Editing a minibinder against a 4Fe-4S Mo/W bis-MGD-type domain-containing protein

The target, a 4Fe-4S Mo/W bis-MGD-type domain-containing protein from Eubacteriales: MVRSMKRELTCIVCPMGCDLTAEIENGQVVSVTGNTCPRGAKYAEQECVHPERVLTTTAVTEDGGVLPVRTDSTVPREKLFDCMAEVNRQKVRLPITVGTVIIEHIAGTEANLIAAKNMERGK

The starting design, a 68-residue helical minibinder: GYSLEELLEILKEAFEEGESAKPMADEIAEVFAEYSEELAEFLRERAEELGDESFTLMTYNMVERLLQ

Structure prediction before any mutation:
Amino acid sequence: MVRSMKRELTCIVCPMGCDLTAEIENGQVVSVTGNTCPRGAKYAEQECVHPERVLTTTAVTEDGGVLPVRTDSTVPREKLFDCMAEVNRQKVRLPITVGTVIIEHIAGTEANLIAAKNMERGK
Amino acid sequence: GYSLEELLEILKEAFEEGESAKPMADEIAEVFAEYSEELAEFLRERAEELGDESFTLMTYNMVERLLQ
């Protein structure tokens, strides 16, 4: 027997930061309350059903250092661990500049993994 | 203190349950300091910069690498 579930979240669509309540049945948002505009309801639906995230993590460089990296667009939340596995297989050459693509289409997504910081070779 | 294997399990569970690893940042940094003080400092700086979920996931990634 499926019962409705409620999730509480804060709307980030506008500076008002409405406190939203989403009712979820069978993996679908069936109602949203607390929003003052339709955009809040849409935000709640996306976050509850198909959450996506920018991956922010680290990669190892060829000289053993740690480079901050991130995806240049969002990826499905359920693919984040697959993304990290690909990142952990990399050894990044130095020097590197922010925005340099390290992995194209990480985990089969449309996102690329890019350097999040400039990094020089050590002396 | 925590072993790397214990940390890995704690971090994965925290991520899956939507919990933050930030309350443990000092304890995790102490573990990382045994490998390098630079690594511990990096972790503490990321705790100030990243959101709860991103910090937890990044920390998991770093622990996994240390286990190799």

The target's site has a strand side, including T56, T57, T58, V60, V66 and P68, and a helical side, including R77, L80, F81, M84 and N88. A loop adds R53. Binder helix 4 spans both sides, with helix 1 meeting the helical side and helix 3 the strands. All structures and binding effects here are computed, not measured. Each design is made from, and compared with, the best so far: the baseline.

Per the model, L50G/N61L/R65P probably lowers affinity. Binder loop residue L50 rests on target T56, while N61 and R65 in helix 4 hydrogen-bond to target T58 and N88. The variant has no reliable pose. Removing polar groups and putting proline in a helix are both plausible costs.

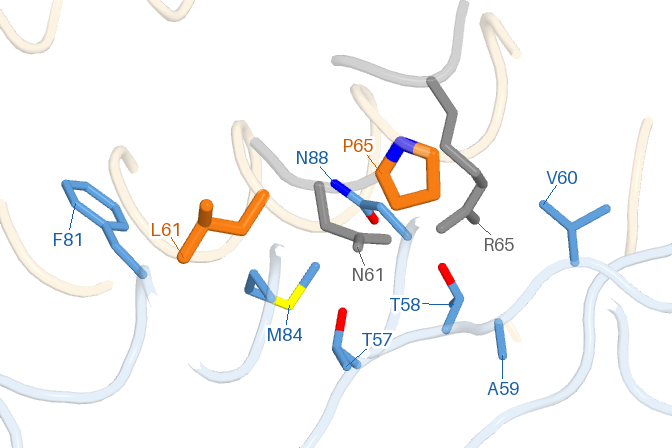
R65P and N61L near target T57, T58 and N88, with old side chains gray, new ones orange and target residues blue. The close-ups each come from a single predicted structure, whose polar contacts are dashed; the text counts only contacts that most of the models share.

Next comes E19I/S54D, with a predicted loss of affinity. Binder loop residue E19 has no lasting contact, and S54 in helix 4 only grazes target T56. The variant cannot be placed with confidence, so the cause stays open.

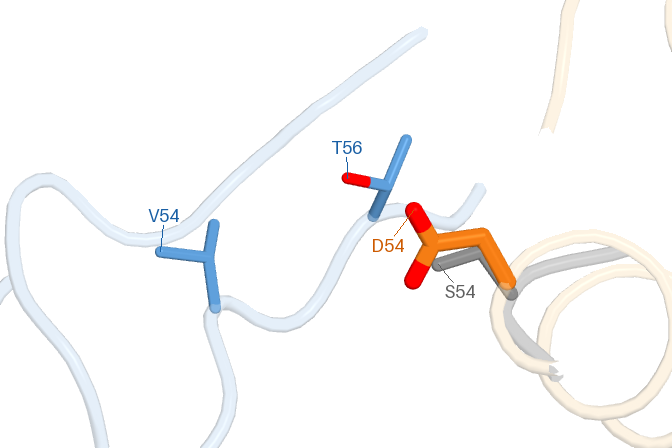
S54D beside target V54 and T56.

The binder receives R46Q, and predicted binding improves. Neither side chain at this helix 3 position steadily touches the target, so contacts do not explain the gain. This design becomes the baseline.

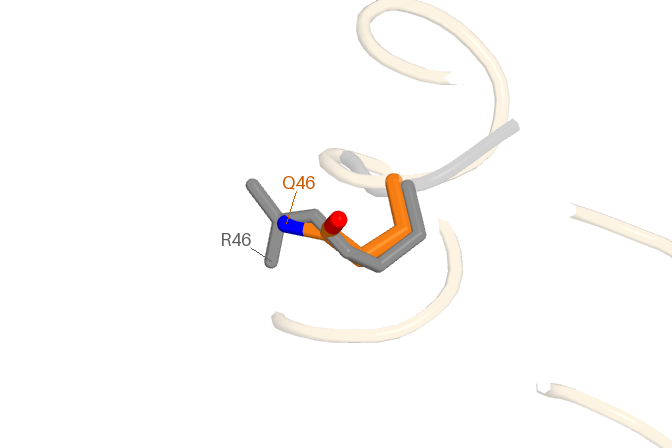
R46Q, with no target residue close enough to draw.

The K12R/M58Y variant's affinity is estimated to be lower than the baseline's. Binder K12 in helix 1 lies against target F81, and M58 in helix 4 against target T57 and T58. No dependable pose emerges, perhaps because tyrosine fits poorly against the strand, though either edit could be responsible.

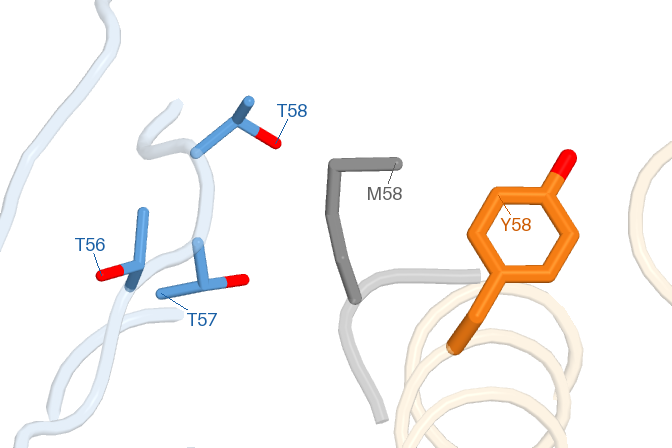
M58Y beside target T56, T57 and T58.

M58I alone seems unfavorable to modelled binding. The pose is again uncertain. Isoleucine is hydrophobic too, but branches near the backbone, which suggests that target T57 and T58 suit methionine's slim, flexible chain.

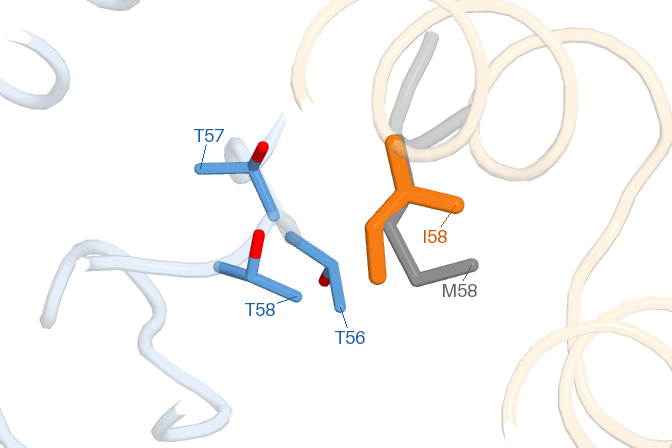
M58I beside target T56, T57 and T58.

According to the model, S3T probably leaves affinity about the same. Neither serine nor threonine in this binder loop holds a target contact, and the edit is not kept.

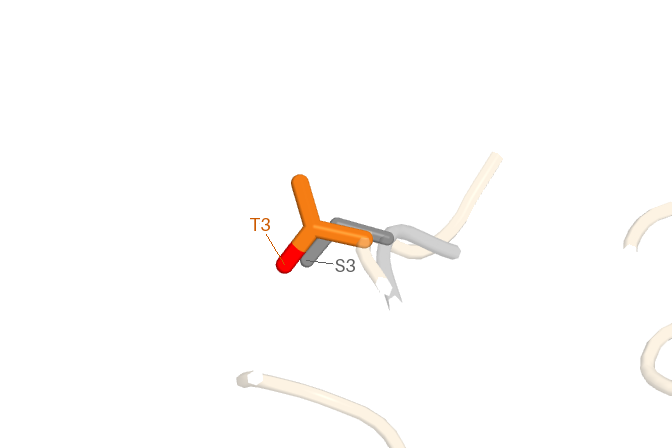
S3T, with no target residue within drawing distance.

For M58D/M62T, the prediction is a large loss of affinity. Both helix 4 methionines meet target T58, M62 only lightly, and the variant has no trustworthy pose. Burying aspartate's charge against the strand is likely costly, though M62T may contribute.

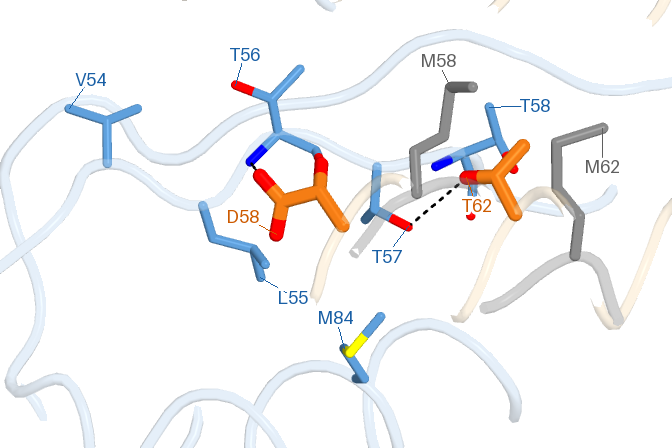
M58D/M62T near target T56, T57, T58 and M84.

With F15Y/S54Q/E64L, computed binding declines. In helix 1, binder Y15 adds a hydrogen bond to target R77 but leaves target L80. In helix 4, Q54 gains a bond to target T56, while L64 cannot keep glutamate's bond to target N88. Binder N61 also loses a bond to target T58. The new bonds apparently do not repay the losses.

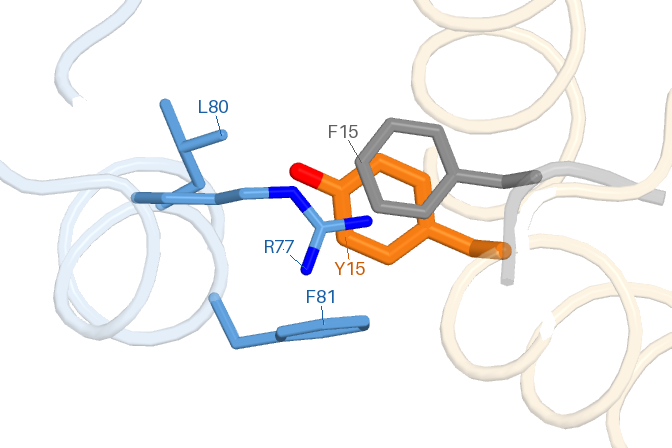
F15Y among target R77, L80 and F81.

The estimated affinity of K12L/L39F/R65S is higher than the baseline's. Binder L12 keeps the contact with target F81, and F39 in helix 3 settles against target V66, which leucine only brushed. Both pair nonpolar surfaces. The short S65 gives up arginine's hydrogen bonds to target T58 and N88, while binder E38 gains contact with target G65 and a bond to the V66 backbone. No single edit can take the credit, and all three enter the baseline.

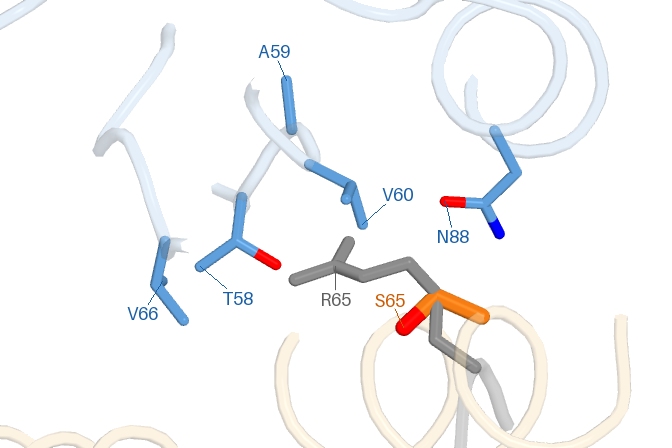
R65S near target T58, V60 and N88.

Placed in this baseline, Y2R/S65R appears to weaken predicted binding. Binder loop position 2 has no steady contact either way. R65 recovers its bonds to target T58 and N88, but binder E38 loses its hold on target G65 and V66. The long arginine may make its own contacts at the expense of helix 3.

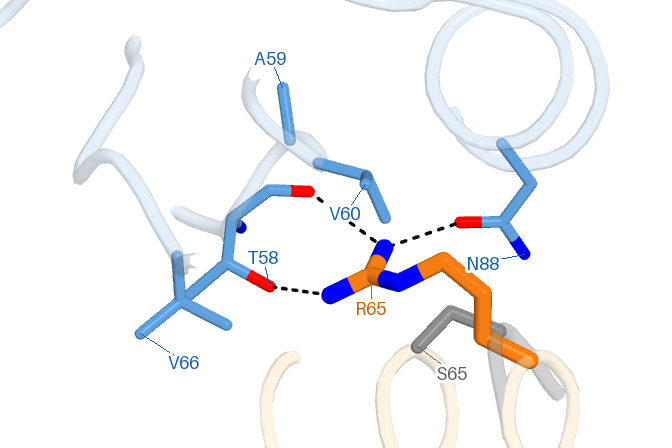
S65R near target T58, V60, V66 and N88.

Per the model, E53Q probably reduces affinity. Binder E53 in helix 4 forms salt bridges with target R53 and R77, whereas glutamine only skims R53. The two side chains are similar in size, so the negative charge is likely what matters.

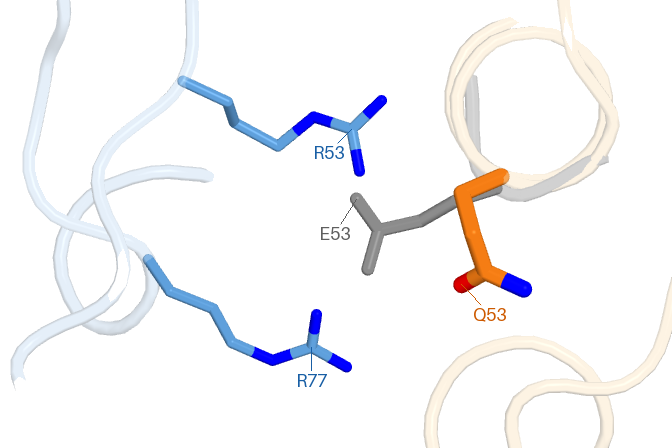
E53Q with target R53 and R77.

Next is F42I/D52T/Y60K, and the predicted outcome is a loss of affinity. Binder F42 in helix 3 covers target T58, V66 and P68, but isoleucine reaches only P68. In helix 4, K60 gives up tyrosine's packing against target F81 and M84, while position 52 has no stable contact before or after. The pose shifts, plausibly because two aromatic supports go at once.

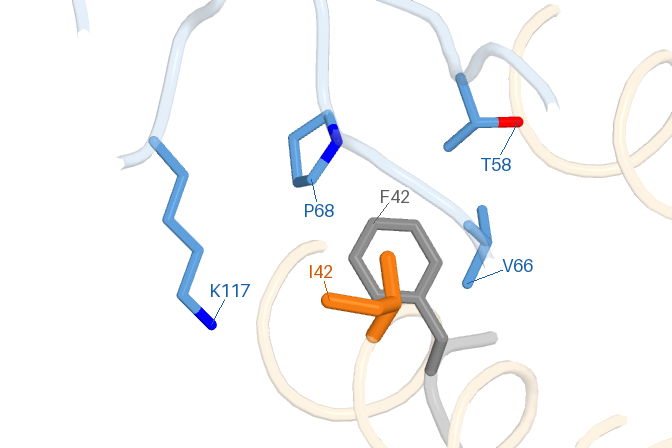
F42I near target T58, V66 and P68.

The single edit Y60I brings a decline in modelled binding. Isoleucine still meets target F81 but no longer M84, suggesting that this patch needs the reach of a broad ring.

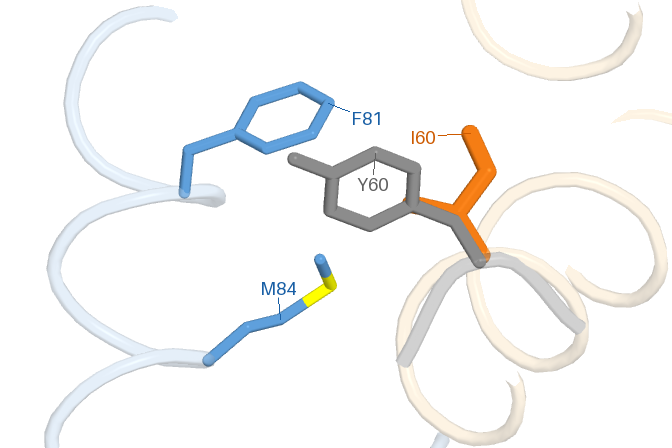
Y60I beside target F81 and M84.

The S54D/S65Q variant's affinity is estimated to be far higher than the baseline's. Binder D54 forms a salt bridge with target R53. Q65 hydrogen-bonds to target T58, including its backbone, and N88, and lies against V60, all without displacing binder E38. Binder M58 also reaches target T56. Both edits are carried forward, their shares unknown. S54D fared worse alongside E19I, so its partner edit or the surrounding sequence seems to matter.

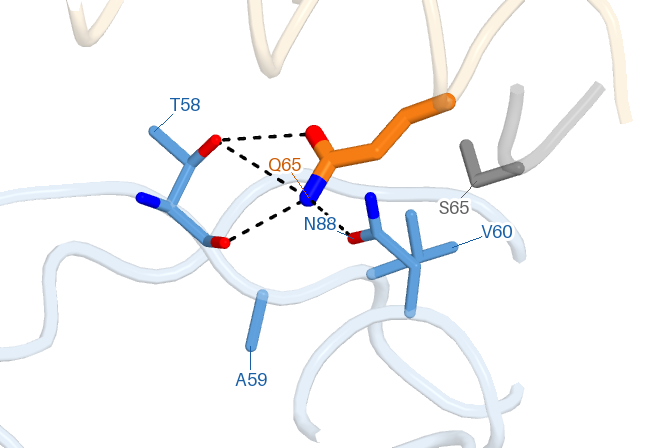
S65Q near target T58, V60 and N88.

In the model, G1M/Q65R looks strongly unfavorable to binding. The binder's first residue makes no lasting contact in either form. Arginine bonds to target T58 and N88 much as glutamine does, but binder E38 again parts from target G65 and V66.

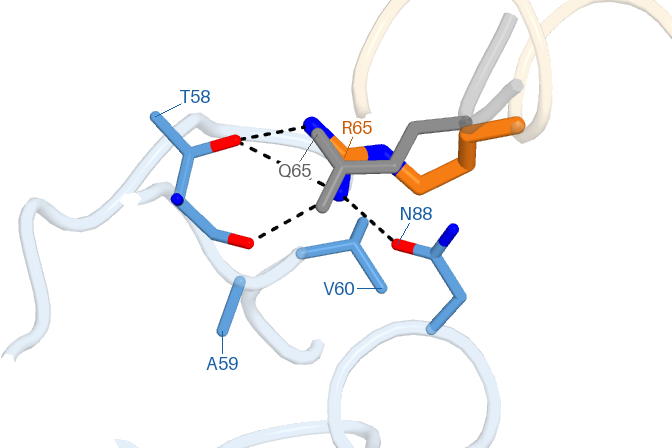
Q65R beside target T58, V60 and N88.

E5K/Q65R probably lowers affinity sharply, according to the model. Binder position 5 in helix 1 has no steady target contact before or after. R65 keeps the hydrogen bonds and adds contact with target A59, yet binder E38 lets go once more, pointing to arginine as the shared problem.

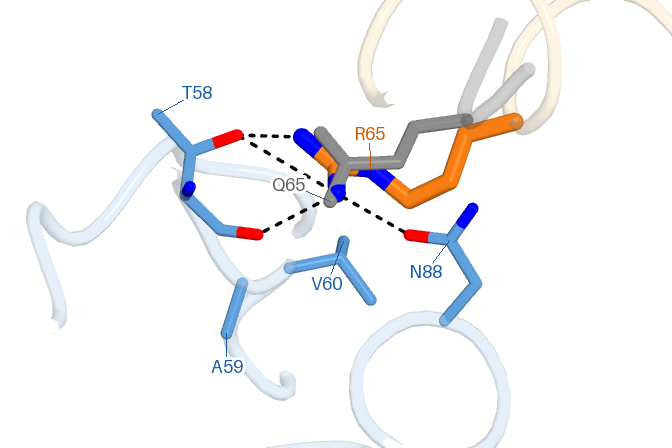
Q65R beside target T58, A59, V60 and N88.

For F15W/E16A/E53Q, the prediction is little change in affinity. The larger binder W15 adds target L80 to its contacts, A16 drops a faint touch on target K42, and Q53 trades both salt bridges for a hydrogen bond to target R53. E53Q alone was harmful earlier, so extra packing or the neighbouring binder D54 may compensate. The baseline stays.

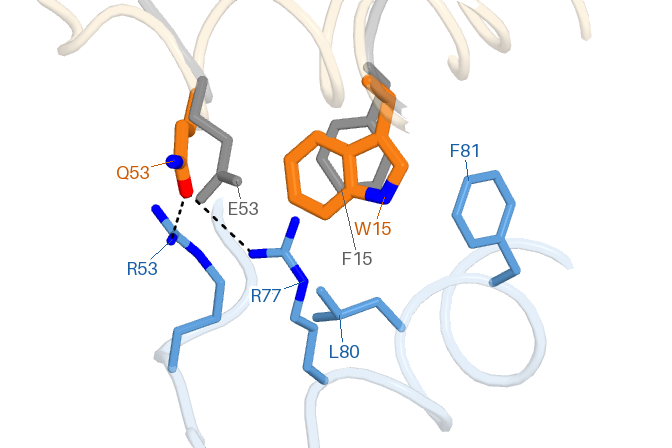
F15W and E53Q with target R53, R77, L80 and F81.

The binder receives E64Q, and computed binding is about unchanged. In this baseline, glutamate and glutamine both merely graze target N88, so the charge appears dispensable. The edit is not kept.

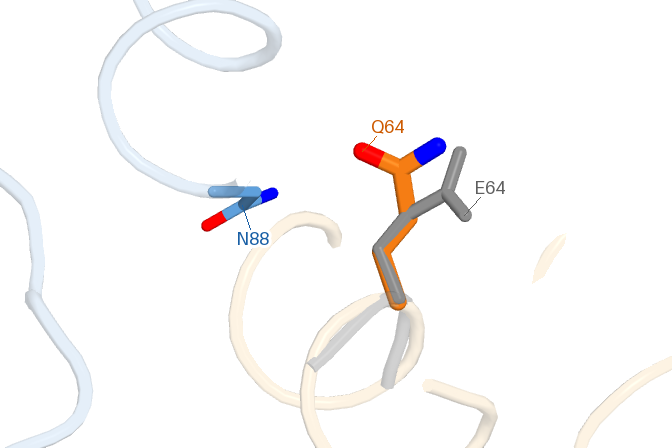
E64Q beside target N88.

The estimated affinity of E16D/Q65R is far below the baseline's. Binder D16 loses the light touch on target K42, R65 bonds to target T58 but not N88, and binder E38 again loses target G65 and V66. Q65R is never tested alone, but the same large drop with different partners implicates it.

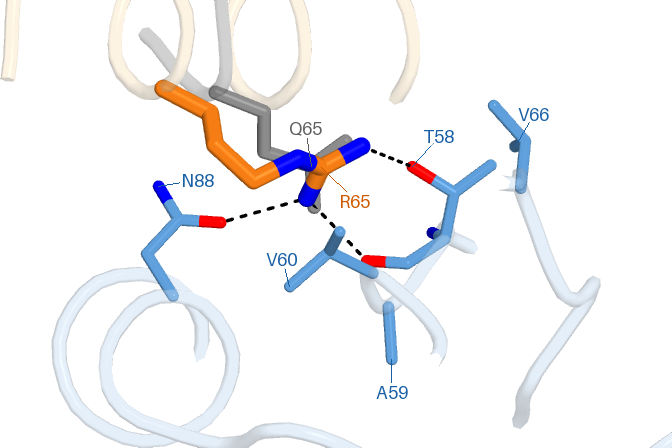
Q65R near target T58, V60, V66 and N88.

The best design overall comes from the S54D/S65Q step and differs from the start by K12L/L39F/R46Q/S54D/R65Q. It is predicted to bind far better than the start, with a confidently modelled interface.

Its sequence: GYSLEELLEILLEAFEEGESAKPMADEIAEVFAEYSEEFAEFLREQAEELGDEDFTLMTYNMVEQLLQ

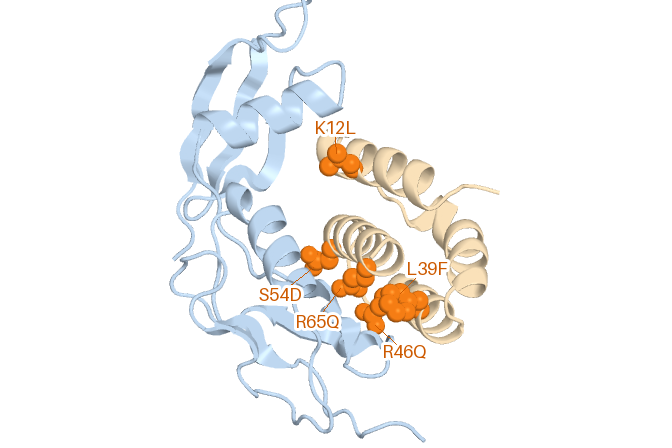
The final complex, with the target pale blue, the binder pale orange and side chains that differ from the start as orange spheres.

The predictions favor a binder with hydrophobic cover on both sides of the site. On the helical side, binder L12, F15, L57 and Y60 gather around target F81, with tyrosine preferred to isoleucine at 60. On the strand side, binder F39 and F42 lay rings against target V66, and a flexible methionine at 58 follows target T56 to T58, with binder M62 alongside. The favored polar groups are acids at binder 53 and 54, facing the target's arginines, and neutral amides at 61 and 65, bonding to target T58 and N88, with binder E38 free to reach the target's V66 backbone.

The predictions argue against branching at binder 58 and, less directly, against a ring or charge there or a smaller side chain at 42. They also disfavor neutralizing binder 53 without compensation, and arginine at 65, whose hydrogen bonds repeatedly come with lost contacts on helix 3.